The target is an acyltransferase from Alphaproteobacteria.

Target sequence: MVLSDRHKGDTSLSSLQKSKRRRPVMAQPAPPLKKAKSRGLNRLSFLRTLLVSAKRLFLTRVWGMDIHPSVQFSLSAKFDRTFPVGVHVGRASYLAFNSRILTHDRTRGLYLHTWIGENCFIGGCSLILPGVEIGDNCIVGAGSVVTRHVPARSIVAGNPARVIRSDIEVGEYGRFLDADATESALAEQGLA

Starting minibinder: GLSPENLKVLEDFVADYGEKGRIFYNVVQEFFKDEGEYIVSELKKQGIDLREFFQLAFRAVIFD

Co-folded model of the target and the binder:
Amino acid sequence: MVLSDRHKGDTSLSSLQKSKRRRPVMAQPAPPLKKAKSRGLNRLSFLRTLLVSAKRLFLTRVWGMDIHPSVQFSLSAKFDRTFPVGVHVGRASYLAFNSRILTHDRTRGLYLHTWIGENCFIGGCSLILPGVEIGDNCIVGAGSVVTRHVPARSIVAGNPARVIRSDIEVGEYGRFLDADATESALAEQGLA
Amino acid sequence: GLSPENLKVLEDFVADYGEKGRIFYNVVQEFFKDEGEYIVSELKKQGIDLREFFQLAFRAVIFD
Repeated sequence: MVLSDRHKGDTSLSSLQKSKRRRPVMAQPAPPLKKAKSRGLNRLSFLRTLLVSAKRLFLTRVWGMDIHPSVQFSLSAKFDRTFPVGVHVGRASYLAFNSRILTHDRTRGLYLHTWIGENCFIGGCSLILPGVEIGDNCIVGAGSVVTRHVPARSIVAGNPARVIRSDIEVGEYGRFLDADATESALAEQGLA
Repeated sequence: GLSPENLKVLEDFVADYGEKGRIFYNVVQEFFKDEGEYIVSELKKQGIDLREFFQLAFRAVIFD
């Protein structure tokens, strides 16, 4: 019986190494502050932007994490320093307060590469387990524990997290494409 | 990069922190490398002096 030839299995196993190379480390400067957003700068917003930029530089230059320069995060987000080269976060993704991305599994003695794709929103207090790959344009609901691969354009939630919605349409930082229109409509009604 | 005066503020700030101070010094130098004077002037406009910024950044960057 040769239907499950190990030759095909070997090709499948090497895909994790190819996934690692899909997201090369980019030596890009932090976004320039002189292009302030239309919301204008105030003291707290400007200061937070600088602190996040400094921390991103620390995580990438000192710990060697693969975090795209456009990634934003709460200062309380945690990035696993036990195997820091296993941390991968793609462009224009956001990690909210107390979210955690893990790259080591002490119960099995494994160090694994964990991937968050582009344009993702990682909800507050969520936990991304070692070796998980989250596809592009995903939303991880607050408080979720992501134990398995998340297909692109998905919303997942729960512990363990499950896909609750597929084929979503989001842009940078996991914002639904009509989010600005919604905020403008609320502001016109005095609700924002 | 930081001006000599502002580099002295950083050096004085990190003087007593040992290894963590040396790490922070290097991160800050990289952070201010390309747009240092613009960033310092923007901090000043916001009423944040550079030593205050270093205190906050040290906490956010070094203590996790």

All structures and binding effects described here are computational predictions, not measurements.

Step 1 applies L43→F to the starting template, the template being the best design so far. Binder L43, in helix 3, rests against target F46 and L50. The variant scores below the template and is dropped. It yields no reliable bound structure, so contacts cannot explain the result, though the ring may fit poorly in leucine's place.

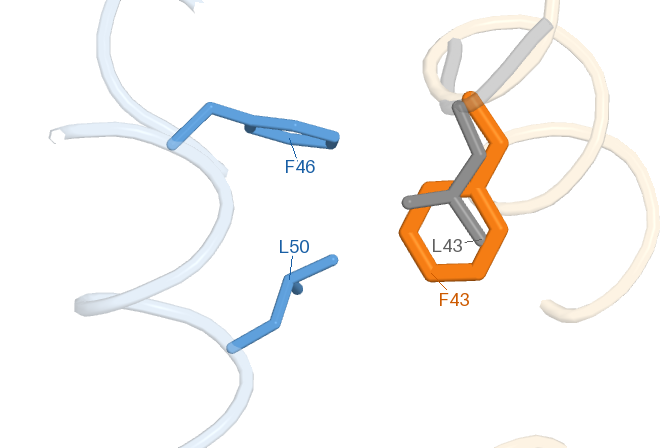
L43→F beside target F46 and L50, with the old side chain in gray, the new one in orange and target residues in blue. Only one of the repeated predictions is pictured each time, with dashes for its possible hydrogen bonds; some don't hold up in repeat predictions, and the text doesn't count them.

Step 2 combines A60→E + V61→F + D64→N near the binder's C-terminus. In helix 4, A60 touches target L75 and V61 meets target A54, K55 and F58, while D64 in the tail forms salt bridges with target K55, K78 and R81. The combination scores above the template and replaces it. E60 keeps the L75 contact and takes over the bridge to K55. F61 retains valine's partners, N64 hydrogen-bonds to K78, and both make backbone hydrogen bonds with R81. Elsewhere, binder V27 gains target L57, while binder I23 and I62 lose target F58. A relocated charge and a larger hydrophobic group may suit this partly basic, partly nonpolar patch, but no single mutation can take the credit.

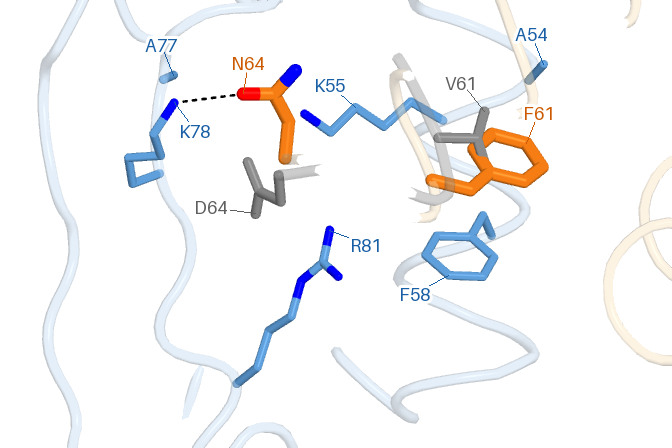
V61→F and D64→N with target A54, K55, F58, K78 and R81.

Step 3 tries E60→I, replacing the glutamate that pairs with target K55 and touches L75. It scores below the template. Isoleucine contacts target L51, K55 and L75 but cannot form a salt bridge, and binder I48 loses target R43. The extra nonpolar contact apparently does not make up for the charge pair.

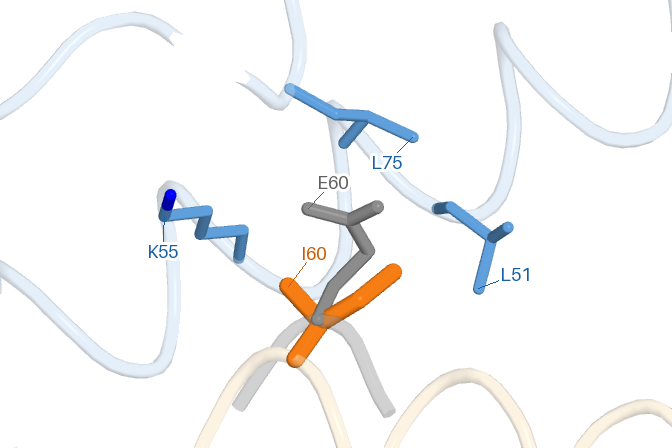
E60→I among target L51, K55 and L75.

Step 4 makes V28→M in helix 2, where valine has no consistent contact with the target. Scoring above the template, this variant is carried forward. Methionine only grazes target A54, too little to explain the gain. Its longer, flexible chain might improve packing just behind the interface.

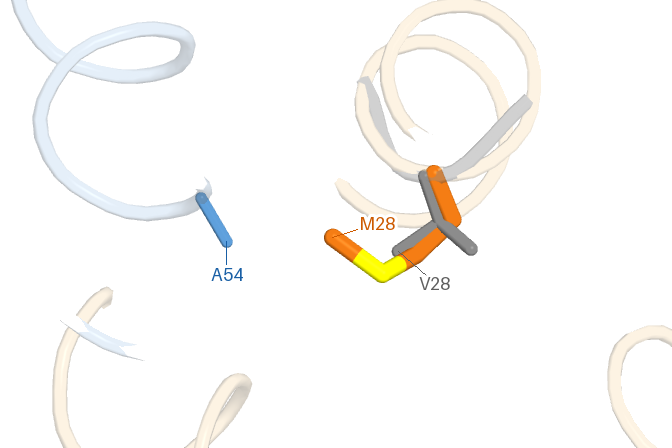
V28→M near target A54, with the old binder overlaid on the new pose.

In step 5, G47→D alters a loop glycine that brushes target R43. The result is about level with the template, so glycine stays. Aspartate makes the same marginal contact and no salt bridge, a reminder that opposite charges nearby need not pair.

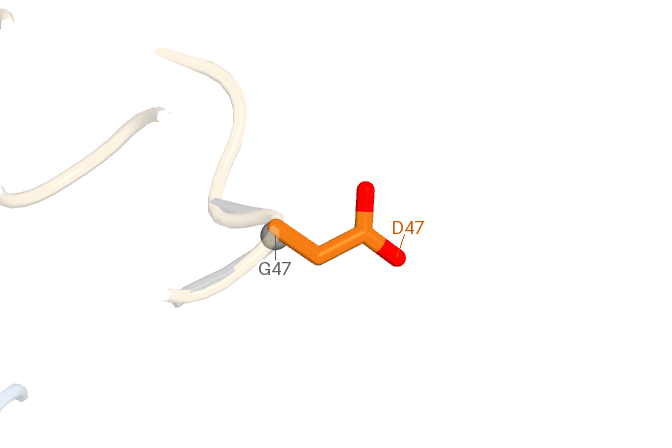
G47→D, with the old binder overlaid on the new pose and no target residue close enough to draw.

Step 6 introduces E42→F + Q46→S + F63→A. Binder E42 and Q46 both lie against target F46, and Q46 also contacts target R43 and hydrogen-bonds to its backbone. Binder F63 has no stable target partner. This design scores far below the template. F42 still meets F46, but S46 keeps only its packing against R43. Binder L43 also loses target F46, and binder F61 loses target A54. Serine is plausibly too short to do glutamine's job, although the other mutations may share the blame.

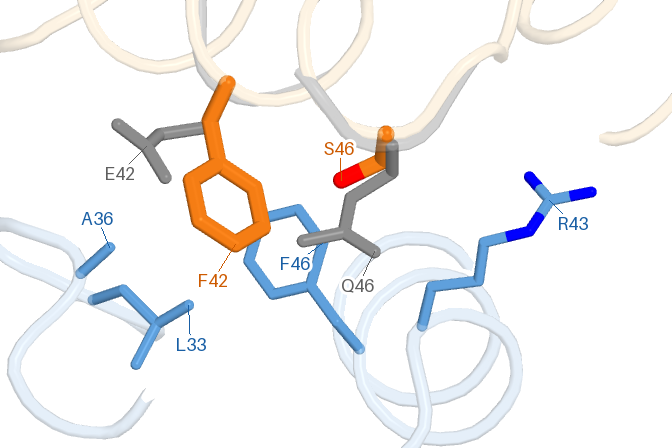
Q46→S and E42→F near target R43 and F46, with the old binder overlaid on the new pose.

Step 7, E35→D, shortens a loop residue that makes no lasting target contact. The variant roughly ties with the template and is not kept. Aspartate does not engage the target either, which probably explains the indifference.

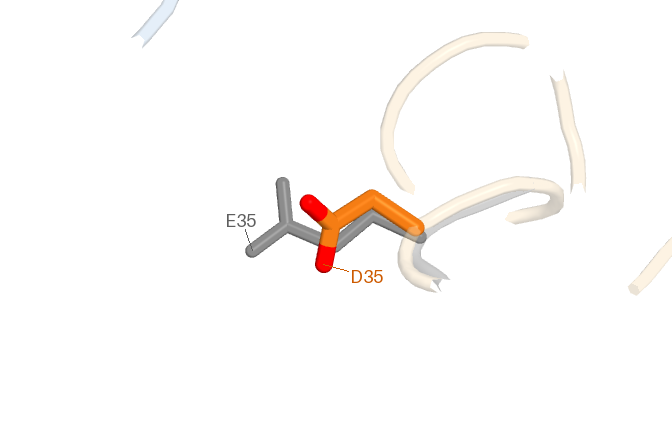
E35→D, with the old binder overlaid on the new pose and no target residue within drawing range.

Step 8 tests E30→Y + D34→E + E52→A. In the template, E30 touches target L57 and forms a salt bridge with target R61, E52 pairs with target R43, and D34 has no regular partner. Together the mutations score below the template. Y30 preserves the L57 contact and E34 stays unengaged, but both salt bridges disappear. Binder Q46 also loses its hydrogen bond, and binder L56 its contact with target L47. Removing the acidic partners of the arginines is a likely cause, though the effects are not separated.

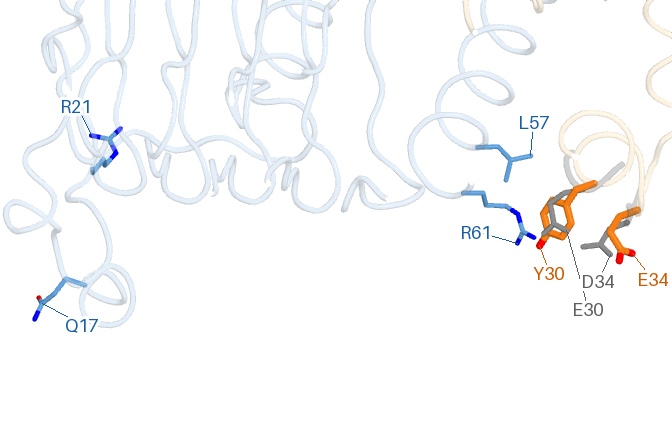
E30→Y and D34→E with target Q17, R21, L57 and R61.

Step 9 turns to F53→M in helix 4, where the ring sits against target L47, L50 and L51. Methionine scores below phenylalanine. It only skims those leucines, suggesting that a thin, flexible chain cannot cover this hydrophobic patch as a broad ring does.

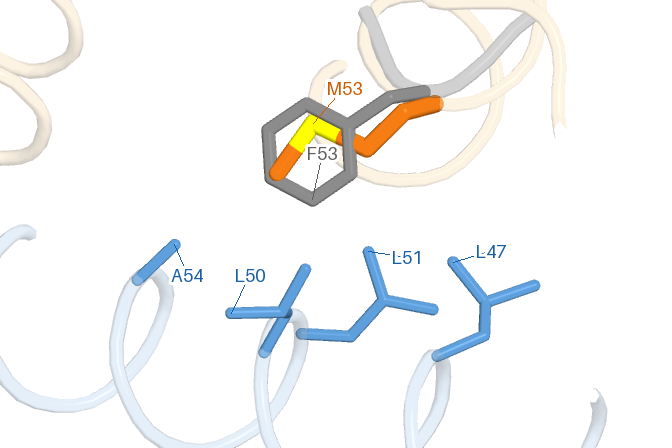
F53→M facing target L47, L50, L51 and A54.

In step 10, A57→S adds a hydroxyl to a helix 4 residue in light contact with target L51. The outcome is essentially unchanged, and alanine remains. Serine brushes target L51 and A54, while binder L56 loses target L47. The hydroxyl finds no hydrogen bond to the target, but seems small enough to be tolerated.

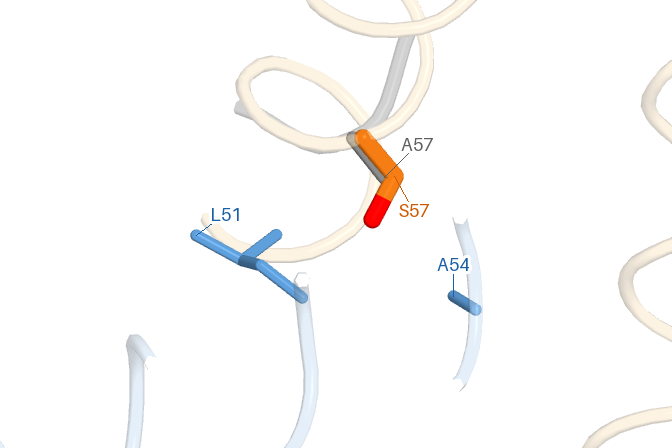
A57→S next to target L51 and A54.

Step 11 brings together D34→Y + F61→I + F63→K. In the current template F61 rests on target A54 and F58, while loop residues D34 and F63 have no persistent target contacts. The variant scores on a par with the template, which is retained. I61 meets target A54, K55 and F58, and neither new loop residue engages. Binder I23 and I62 regain target F58, but binder V27 loses target L57 and E60 loses its salt bridge. These gains and losses may cancel.

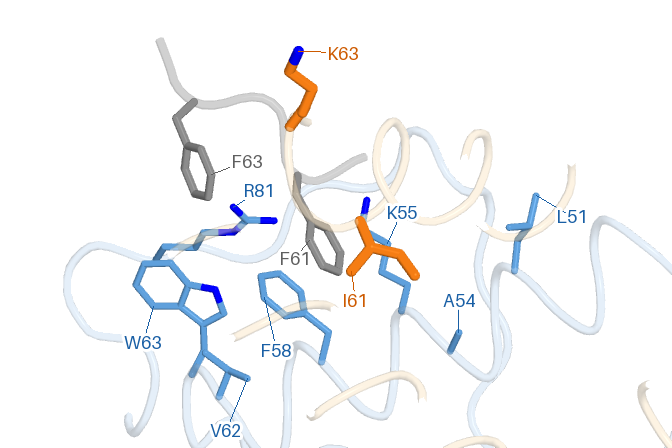
F61→I and F63→K with surrounding target residues, including A54, K55, F58 and R81.

Step 12 is G47→P + F61→H + F63→L. Beforehand, G47 lightly touches target R43, F61 covers target A54 and F58, and F63 has no steady partner. The set scores far below the template. H61 keeps both contacts, but neither P47 nor L63 holds on to the target. Binder L43 loses target F46, binder L56 loses target L47, and Q46 gives up its hydrogen bond. Proline may distort the loop after helix 3, and polar histidine may suit its nonpolar neighbors poorly, but neither is tested alone.

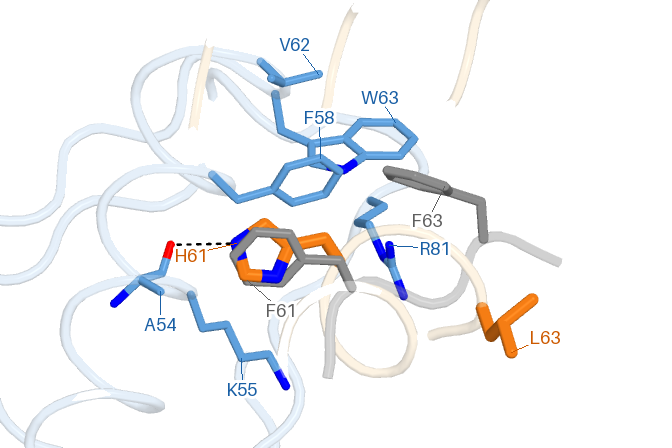
F61→H and F63→L with surrounding target residues, including A54, K55, F58 and R81.

Step 13 takes F61→I by itself, again replacing the ring on target A54 and F58. It scores about the same as the template, so F61 stays. Isoleucine contacts target A54, K55 and F58, while binder I23 gains target F58 and binder V27 loses target L57. A sizeable hydrophobic side chain seems sufficient here, aromatic or not. The result also implies that the loop mutations of step 11 have little net effect.

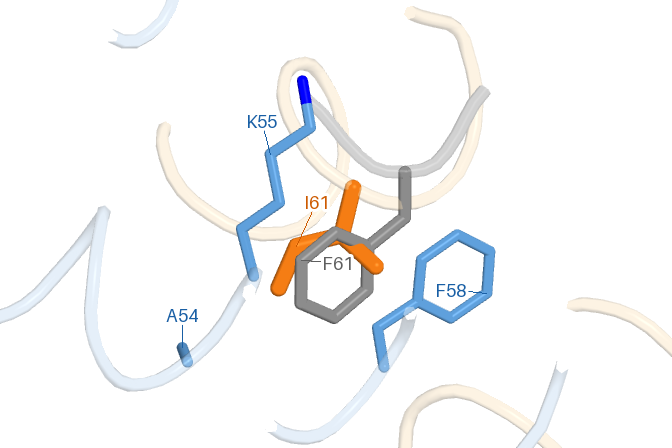
F61→I against target A54, K55 and F58.

With F61→K, step 14 puts a positive charge at the same site over target A54 and F58. This one scores below the template. Lysine keeps only the F58 contact, and its charge is probably unwelcome on a nonpolar surface next to target K55.

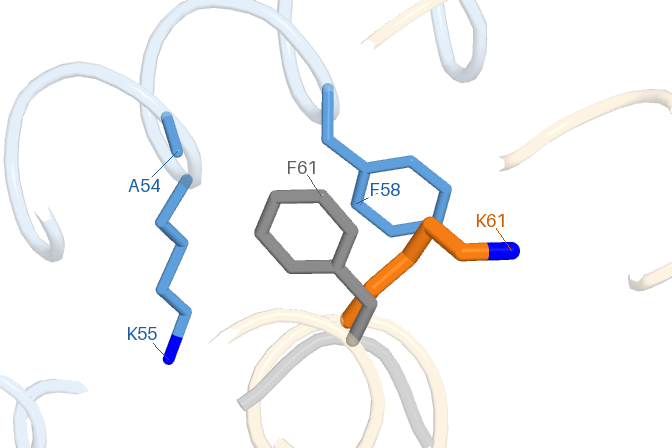
F61→K against target A54, K55 and F58.

Step 15, L43→I, swaps the leucine on target F46 and L50 for its isomer. The mutant scores below the template. Isoleucine keeps both partners, but binder F53 loses target L47. Branching closer to the backbone may disturb neighboring packing. Together with step 1, this suggests that shape matters here as well as hydrophobicity.

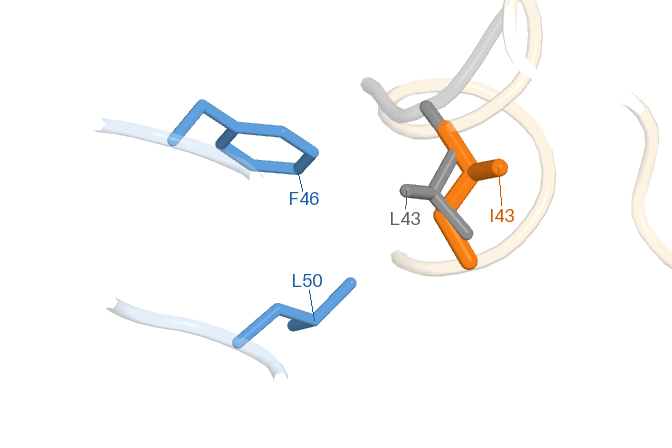
L43→I beside target F46 and L50.

Step 16 uses E42→R to reverse the charge of a helix 3 residue lying against target F46. Variant and template score much alike, and glutamate is retained. Arginine maintains the contact, although binder Q46 loses its hydrogen bond to target R43. The F46 contact probably relies on the side chain's hydrocarbon stem more than its charged tip.

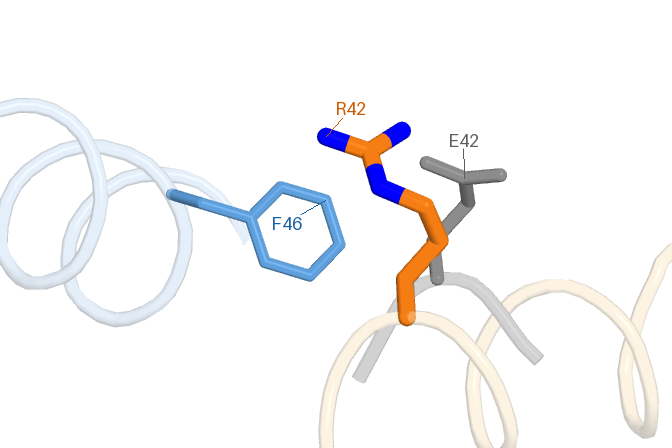
E42→R beside target F46.

Step 17 makes I62→F at the end of helix 4, where isoleucine only just reaches target R81. The variant scores above the template and takes its place. F62 settles against target F58, likely adding aromatic packing to a ring already contacted by binder V27 and F61.

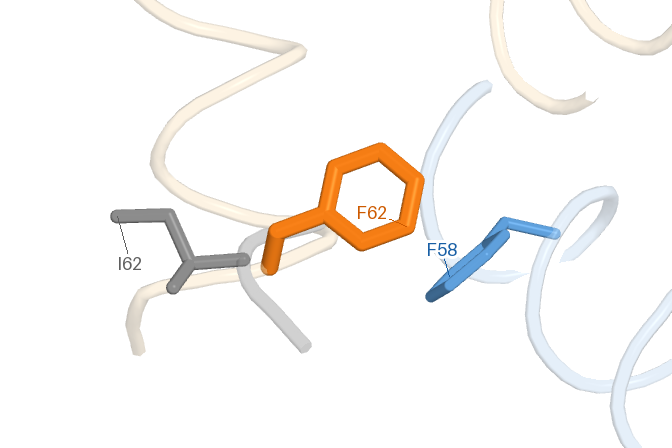
I62→F with target F58.

The best design overall carries V28→M + A60→E + V61→F + I62→F + D64→N. It scores far above the start, and its interface is predicted with confidence.

Final minibinder: GLSPENLKVLEDFVADYGEKGRIFYNVMQEFFKDEGEYIVSELKKQGIDLREFFQLAFREFFFN

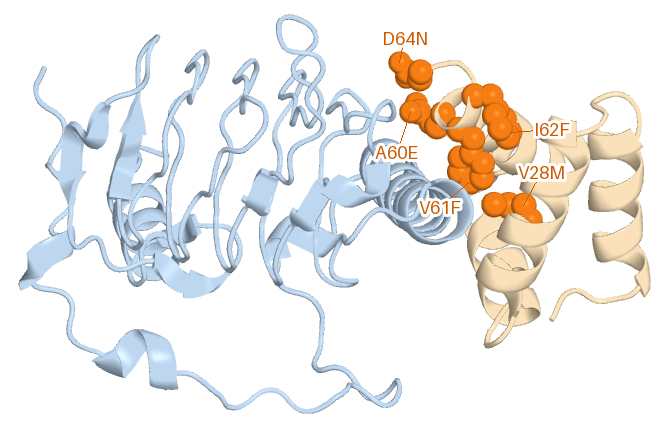
The whole final complex, with the target in pale blue, the binder in pale orange and side chains that differ from the start as orange spheres.

Against this target, the predictions favor a binder that covers the hydrophobic helical face running from F46 to V62. On the binder, that means leucine at 43 against target F46 and L50, a broad ring at 53 over target L47, L50 and L51, phenylalanine or isoleucine at 61, and phenylalanine at 62 against target F58. Binder I23, V27, F31, I39, I48 and L56 complete this surface but are not varied. Methionine is preferred to valine at 28, for reasons the contacts leave unclear.

Around that core, the favored designs give the target's basic residues polar partners: binder E60 for K55, E30 for R61, Q46 and possibly E52 for R43, and N64 for K78. Of these, only E60 is supported by a single mutation. Binder positions 34, 35, 42 and 57 appear to allow some variation. The predictions argue against reshaping L43, thinning F53, placing lysine at 61 or trading E60 for a hydrophobic residue. Less certainly, since the mutations come in groups, they also disfavor shortening Q46, removing the acids at 30 and 52, and introducing proline at 47 or histidine at 61.